Biochemist: The target is a DUF2087 domain-containing protein from Bacillota: METPCISYETFTKRLVDLCLRSGMTEFPTKRRDQLILLKSLAVAFDPGREYAEVAVNQVIQHWLTAASCFAGWDHVTMRRRLVEERFLDRKPDGSCYRVSPASPPDCAFDPAVAGTDLHRVLAEGERAIAQRKAEYLQKQALSQG

The starting design is a 63-residue minibinder: NFEDKLSPEQRKEYLKFKAILHIKQYIKEIKELIEKGSDSEDDYKDLFNAIDEAVEKYKELSQ

Modelled complex:
Amino acid sequence: METPCISYETFTKRLVDLCLRSGMTEFPTKRRDQLILLKSLAVAFDPGREYAEVAVNQVIQHWLTAASCFAGWDHVTMRRRLVEERFLDRKPDGSCYRVSPASPPDCAFDPAVAGTDLHRVLAEGERAIAQRKAEYLQKQALSQG
Amino acid sequence: NFEDKLSPEQRKEYLKFKAILHIKQYIKEIKELIEKGSDSEDDYKDLFNAIDEAVEKYKELSQ
Repeated sequence: METPCISYETFTKRLVDLCLRSGMTEFPTKRRDQLILLKSLAVAFDPGREYAEVAVNQVIQHWLTAASCFAGWDHVTMRRRLVEERFLDRKPDGSCYRVSPASPPDCAFDPAVAGTDLHRVLAEGERAIAQRKAEYLQKQALSQG
Repeated sequence: NFEDKLSPEQRKEYLKFKAILHIKQYIKEIKELIEKGSDSEDDYKDLFNAIDEAVEKYKELSQ
């Protein structure tokens, strides 16, 4: 079975598109988009560390300050999806989480994705959007003048 | 950032709306667990606790 590989460029561009749309946006329904968002959260975890559930929630809550446009999802939903999609492994009693060595069977990511910081990606995306808007407005002013 | 652009009153109403959306999502997940026949006590407990917390958040915002 072929597993598509998502490049770093596609990953970061899609994160900007998903997270910087207007507020009140629902969490995406497309599986690929969900996996991109979940991967951006998964890379915030240290692969060599064991986490209590409280510590997992803290990582997710920090990530949510960047992904705040997804009003319908919170740290409970995201934690459960990270385990379901095999980004995190959880002991059956819930006492310990760790980064899973497995990856989702239907999606592979460029190794460069591991260095992603969602806050930084979105800040850079916001600057790029503002620059295009300023260039558009300058062109519009010149056409009037 | 969308939330940064809201007035204090608008932010309060937005957070109340989010609590309702979270409750709807948790109920959807409970229905999915039931549909696939899950008997995982921890999964149901997570979702029930999350509903309780969202209800309390909504009540706090309504004061």

Where do they meet?

Structural biologist: Two binder helices lie against a helical stretch of the target bearing Val76, Thr77, Arg79 and Arg80. Helix 1 also follows the target loop from Ala71 to Asp74, while helix 2 reaches toward the target's Glu53 and Arg90. All the structures and changes in binding here come from computation, not measurement.

Biochemist: What does the first trial, D43N, do?

Structural biologist: Predicted binding is essentially unchanged. Asp43, on binder helix 2, forms salt bridges with the target's Arg80 and Arg90. Asparagine has a similar shape without the charge, but the variant cannot be placed reliably, so contacts don't explain the tolerance. The starting design remains the template, the best design so far, on which each mutation is made.

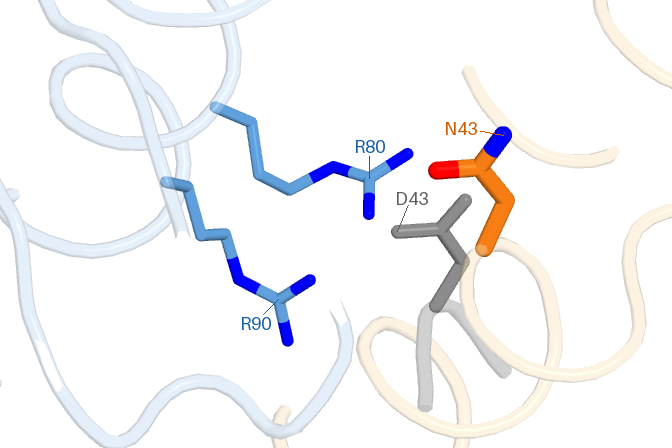
D43N beside target Arg80 and Arg90, with the old side chain gray, the new one orange and target residues blue. The close-ups each come from a single predicted structure, whose polar contacts are dashed; the description keeps to bonds found in a majority of the models.

Biochemist: And D46K, along the same helix?

Structural biologist: Predicted affinity is lower. The binder's Asp46 pairs with target Arg79, though it also sits near the like-charged Glu53. With lysine there is no dependable pose. Facing the target's arginines with a positive charge probably costs more than relieving that repulsion gains.

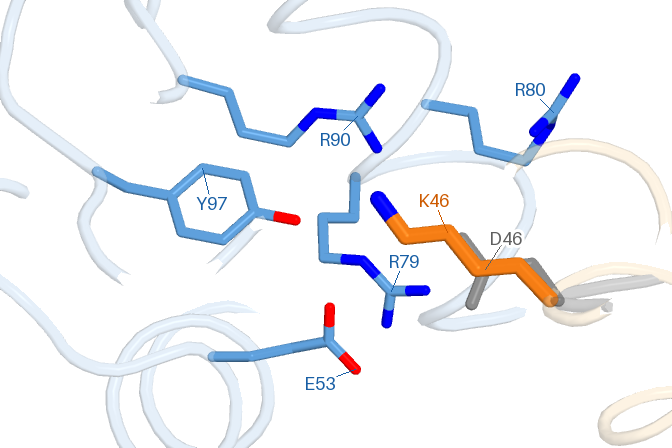
D46K laid onto the earlier pose, near target Glu53, Arg79, Arg80 and Arg90.

Biochemist: How does Y26F fare?

Structural biologist: It improves predicted binding and becomes the template. Tyr26, on binder helix 1, rests against the target's Asp74 and Val76 and hydrogen-bonds to Asp74. Phenylalanine gives up that bond but keeps the packing, and the binder's Glu29 now packs against target Thr77. The ring seems to be the useful part; the hydroxyl may not repay the cost of shedding its water.

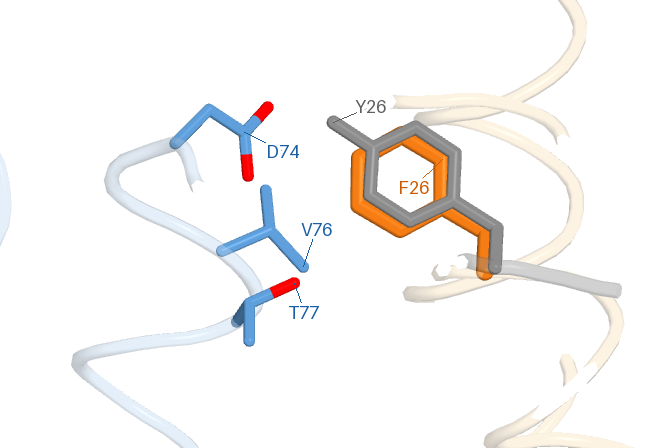
Y26F with target Asp74, Val76 and Thr77.

Biochemist: What about F26I?

Structural biologist: Predicted affinity is far lower. Phenylalanine lies against target Asp74 and Val76, whereas the isoleucine variant finds no convincing placement. A shorter, branched side chain presumably cannot cover that surface as a flat ring does.

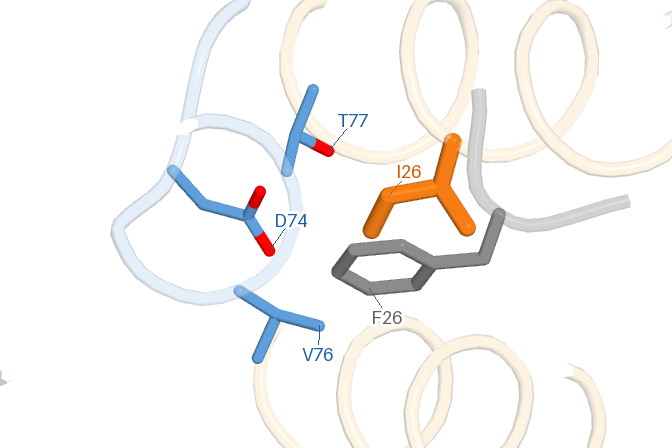
F26I with target Asp74, Val76 and Thr77.

Biochemist: What comes of L6E+D42Y+A54S?

Structural biologist: Predicted binding is greatly improved, and all three mutations enter the template. On binder helix 2, Asp42 only grazes the target's Arg90 and the loop from Pro92 to Gly94. Tyr42 settles against Glu53, Arg90, Asp93 and Gly94, and hydrogen-bonds to target Glu53 and Tyr97. Elsewhere, binder Asp46 gains a salt bridge to Arg80, while binder Gln25 and Glu29 lose their packing against Trp73 and Thr77, respectively. Binder positions 6 and 54 make no lasting target contact before or after. Tyrosine is thus the likeliest contributor, although this trial doesn't isolate it.

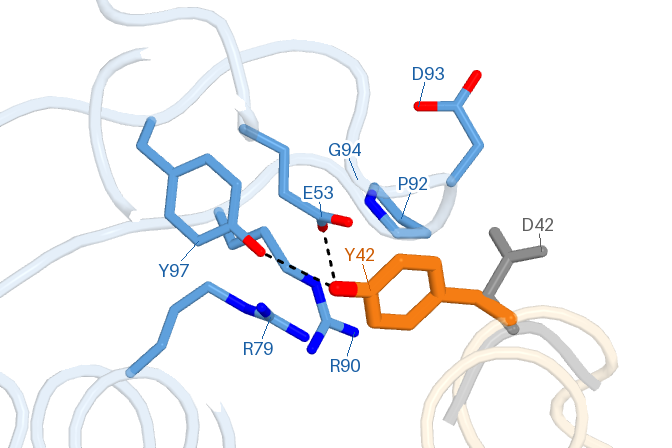
D42Y among target Glu53, Arg90, Asp93, Gly94 and Tyr97.

Biochemist: What happens with A19I?

Structural biologist: Predicted binding is sharply reduced. Ala19, on binder helix 1, has no consistent contact with the target, and the variant's pose is uncertain, so the contacts offer no explanation. The extra bulk might disturb the binder's own packing.

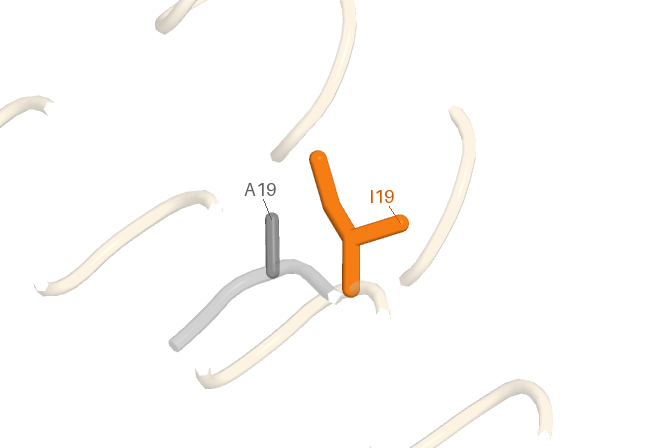
A19I laid onto the earlier pose, with no target residue close enough to draw.

Biochemist: And L21Y?

Structural biologist: The predicted affinity is much lower. Leu21, on binder helix 1, touches the target loop at Ala71 and Gly72. No reliable complex emerges with tyrosine, which may be too large to fit so near the loop's backbone.

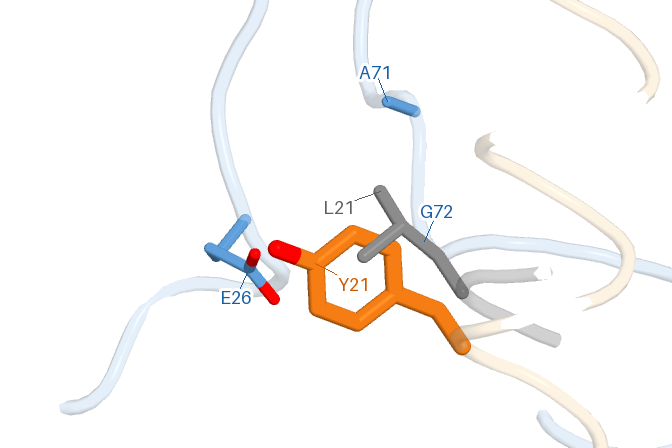
L21Y laid onto the earlier pose, near target Glu26, Ala71 and Gly72.

Biochemist: Where does E29V lead?

Structural biologist: To a large reduction in predicted binding. Glu29, on binder helix 1, makes a salt bridge with target Arg80, and the valine variant has no well-defined pose. Valine removes the charge and is also less suited to a helix, so either could contribute.

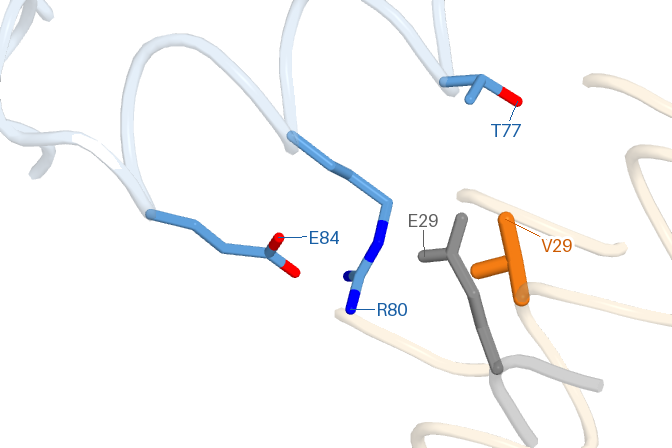
E29V with target Thr77, Arg80 and Glu84.

Biochemist: How about Y14F+Y42F+D43E?

Structural biologist: Predicted affinity is about level, so the template stays. On binder helix 1, Tyr14 skims the target's Ser68, Cys69 and Ala71, whereas Phe14 leans on target Met24. Binder Phe42 keeps the packing against Arg90, Asp93 and Gly94 but loses contact with Glu53 and the bond to Tyr97. Binder Glu43 retains the salt bridge to Arg80 but not to Arg90. These changes could each be minor, or they could offset one another.

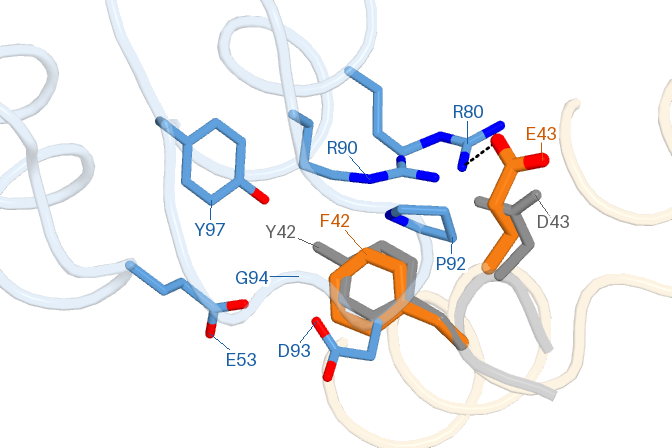
Y42F+D43E among target Glu53, Arg80, Arg90, Asp93, Gly94 and Tyr97.

Biochemist: What does L33E do?

Structural biologist: It strongly reduces predicted binding. Leu33, on binder helix 1, only brushes target Arg80. Glutamate could in principle pair with that arginine, but the variant has no trustworthy pose. So light a contact hardly explains the loss; perhaps leucine supports the binder's fold.

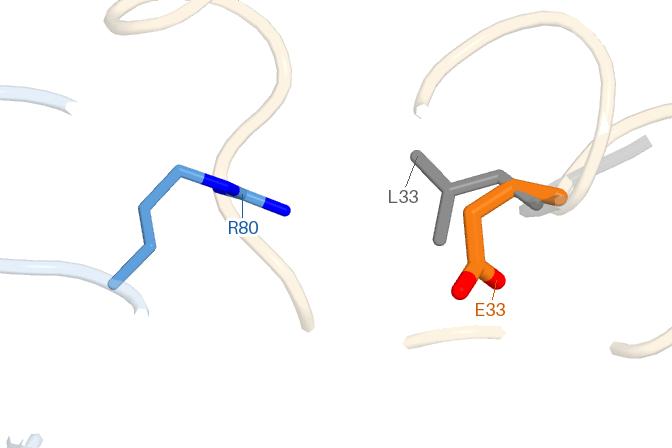
L33E laid onto the earlier pose, beside target Arg80.

Biochemist: And H22N?

Structural biologist: Predicted affinity is higher, making this the new template. His22, on binder helix 1, hydrogen-bonds to the target backbone at Ala71 and Trp73. Asparagine bonds to the backbone of Gly72 instead, still touching Asp74, and the pose shifts. Binder Leu15 now meets Ala71. Binder Lys18 moves from Ala71 to Gly72 and bonds to the backbone of target Thr25, while binder Leu21 leaves Ala71 and Gly72. The smaller amide may let the helix sit more comfortably along the loop.

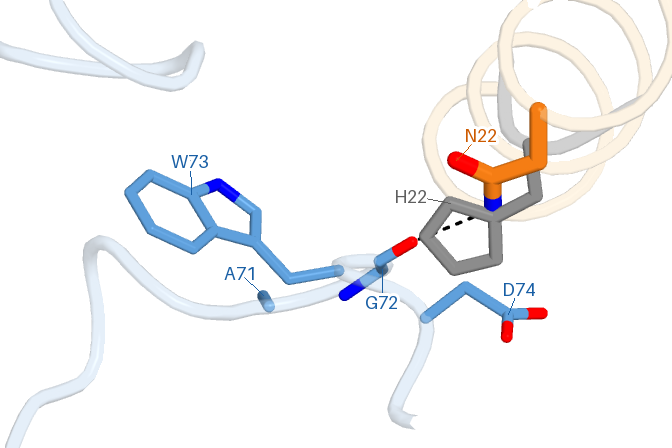
H22N against target Ala71, Gly72, Trp73 and Asp74.

Biochemist: What is the effect of L21V on that template?

Structural biologist: Predicted binding is practically unchanged, and leucine stays. In the shifted pose, either side chain only just reaches the target's Glu26. The position now looks peripheral, which may be why a smaller residue is tolerated here although the bulkier tyrosine is not in the earlier pose.

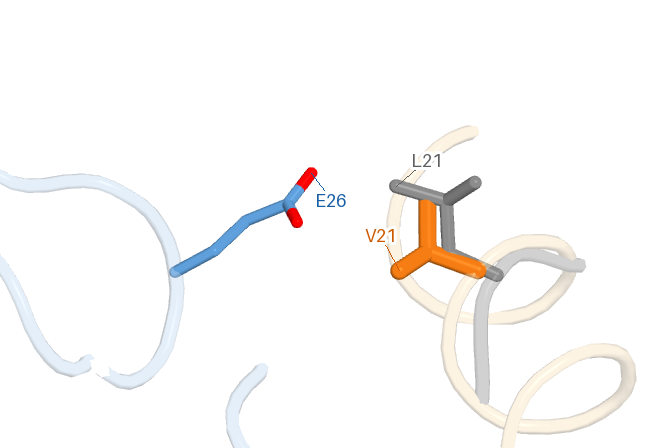
L21V beside target Glu26.

Biochemist: How does F26R turn out?

Structural biologist: Predicted affinity is far lower. Binder Phe26 covers the target's Asp74, Val76 and Thr77. Arginine still touches Val76, forms a salt bridge with Asp74 and hydrogen-bonds to Thr77, yet binder Leu15 loses Ala71, and binder Lys18 loses Thr25 and Gly72. Taken with tyrosine and isoleucine, this suggests that the patch prefers a nonpolar aromatic ring to added polar bonds.

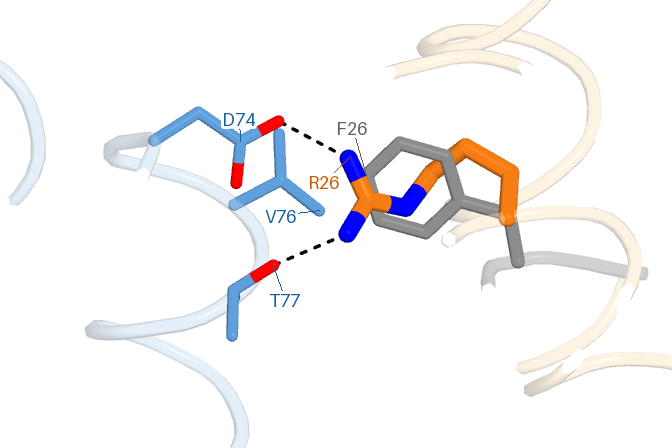
F26R with target Asp74, Val76 and Thr77.

Biochemist: What about Y42F alone?

Structural biologist: It leaves predicted binding about the same, and the template keeps tyrosine. Phenylalanine loses the hydrogen bonds to target Glu53 and Tyr97 and the packing against Glu53, but still lies on Arg90, Asp93 and Gly94. The hydroxyl appears dispensable.

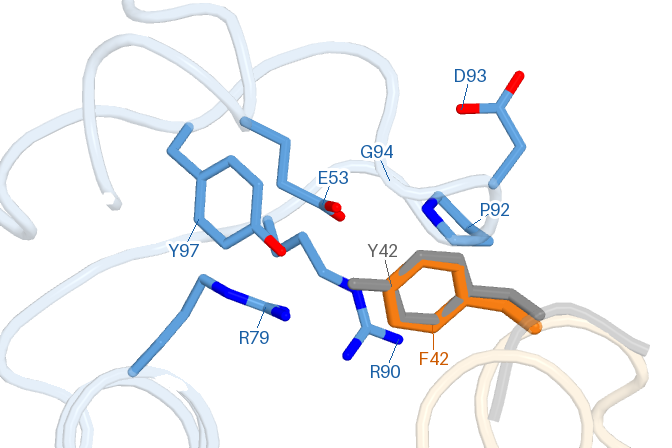
Y42F among target Glu53, Arg90, Asp93, Gly94 and Tyr97.

Biochemist: And Y42L?

Structural biologist: Predicted binding is greatly reduced. Of tyrosine's target partners, leucine keeps only Arg90, and binder Asn22 also loses its packing against Asp74. Since phenylalanine manages without the hydrogen bonds, the likely loss is the ring's broad contact, reaching to target Asp93 and Gly94.

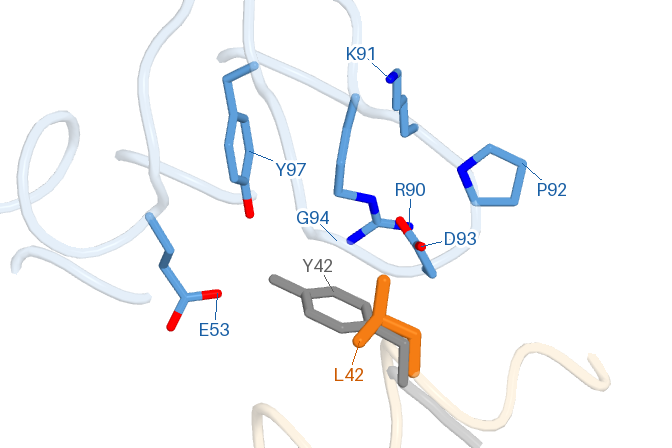
Y42L among target Glu53, Arg90, Asp93, Gly94 and Tyr97.

Biochemist: What happens with K18F+L21K+Y42K?

Structural biologist: Predicted affinity is lower, so the template stands. Binder Phe18 lies against target Ala71 and Gly72 but lacks lysine's bond to the Thr25 backbone. Binder Lys21 takes up that bond and pairs with target Glu26. Binder Lys42 keeps the packing against Arg90, Asp93 and Gly94 and trades tyrosine's hydrogen bonds for a salt bridge with Glu53, while bringing its charge close to target Arg79. The binder's Leu15, Asn22 and Phe26 lose packing against Ala71, Asp74 and Val76, respectively. Repulsion and lost packing may outweigh the new salt bridges, but no single mutation can be blamed.

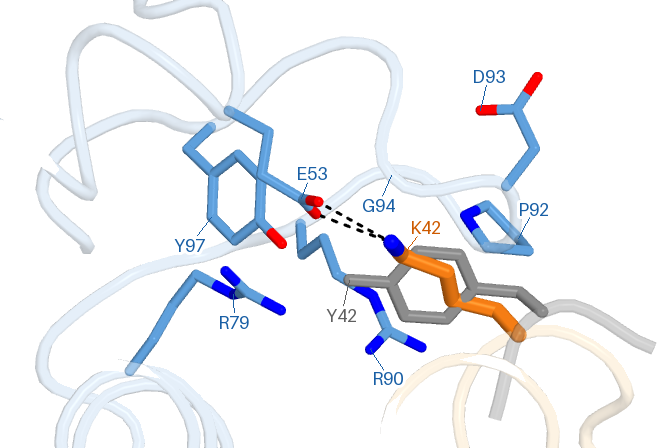
Y42K among target Glu53, Arg79, Arg90, Asp93 and Gly94.

Biochemist: Which design is best overall?

Structural biologist: The one carrying L6E+H22N+Y26F+D42Y+A54S, with a confidently modelled interface and much higher predicted affinity than the start: NFEDKESPEQRKEYLKFKAILNIKQFIKEIKELIEKGSDSEYDYKDLFNAIDESVEKYKELSQ

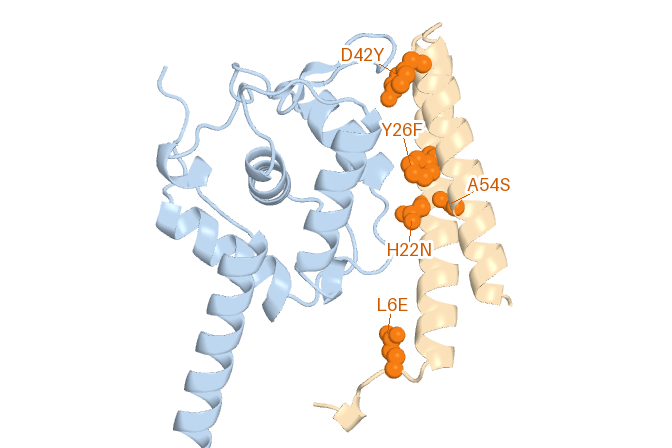
The whole final complex, with the target pale blue, the binder pale orange and side chains that differ from the start as orange spheres.

Biochemist: So what does this target want from a binder?

Structural biologist: The predictions favor an aromatic ring on each binder helix: phenylalanine at 26, over target Asp74, Val76 and Thr77, and tyrosine or phenylalanine at 42, against target Arg90, Asp93 and Gly94. They prefer asparagine to histidine at binder position 22, where it bonds to the target's Gly72 backbone. They also favor acidic side chains at binder positions 29 and 46, facing Arg80 and Arg79, while position 43 seems more forgiving.

On the binder, they argue against replacing either ring with an aliphatic or positively charged side chain, and against lysine at 46, valine at 29 or tyrosine at 21. Ala19 and Leu33 are best kept despite making little or no contact with the target. An extra salt bridge or hydrogen bond does not ensure higher predicted affinity here, particularly when packing is lost along the way.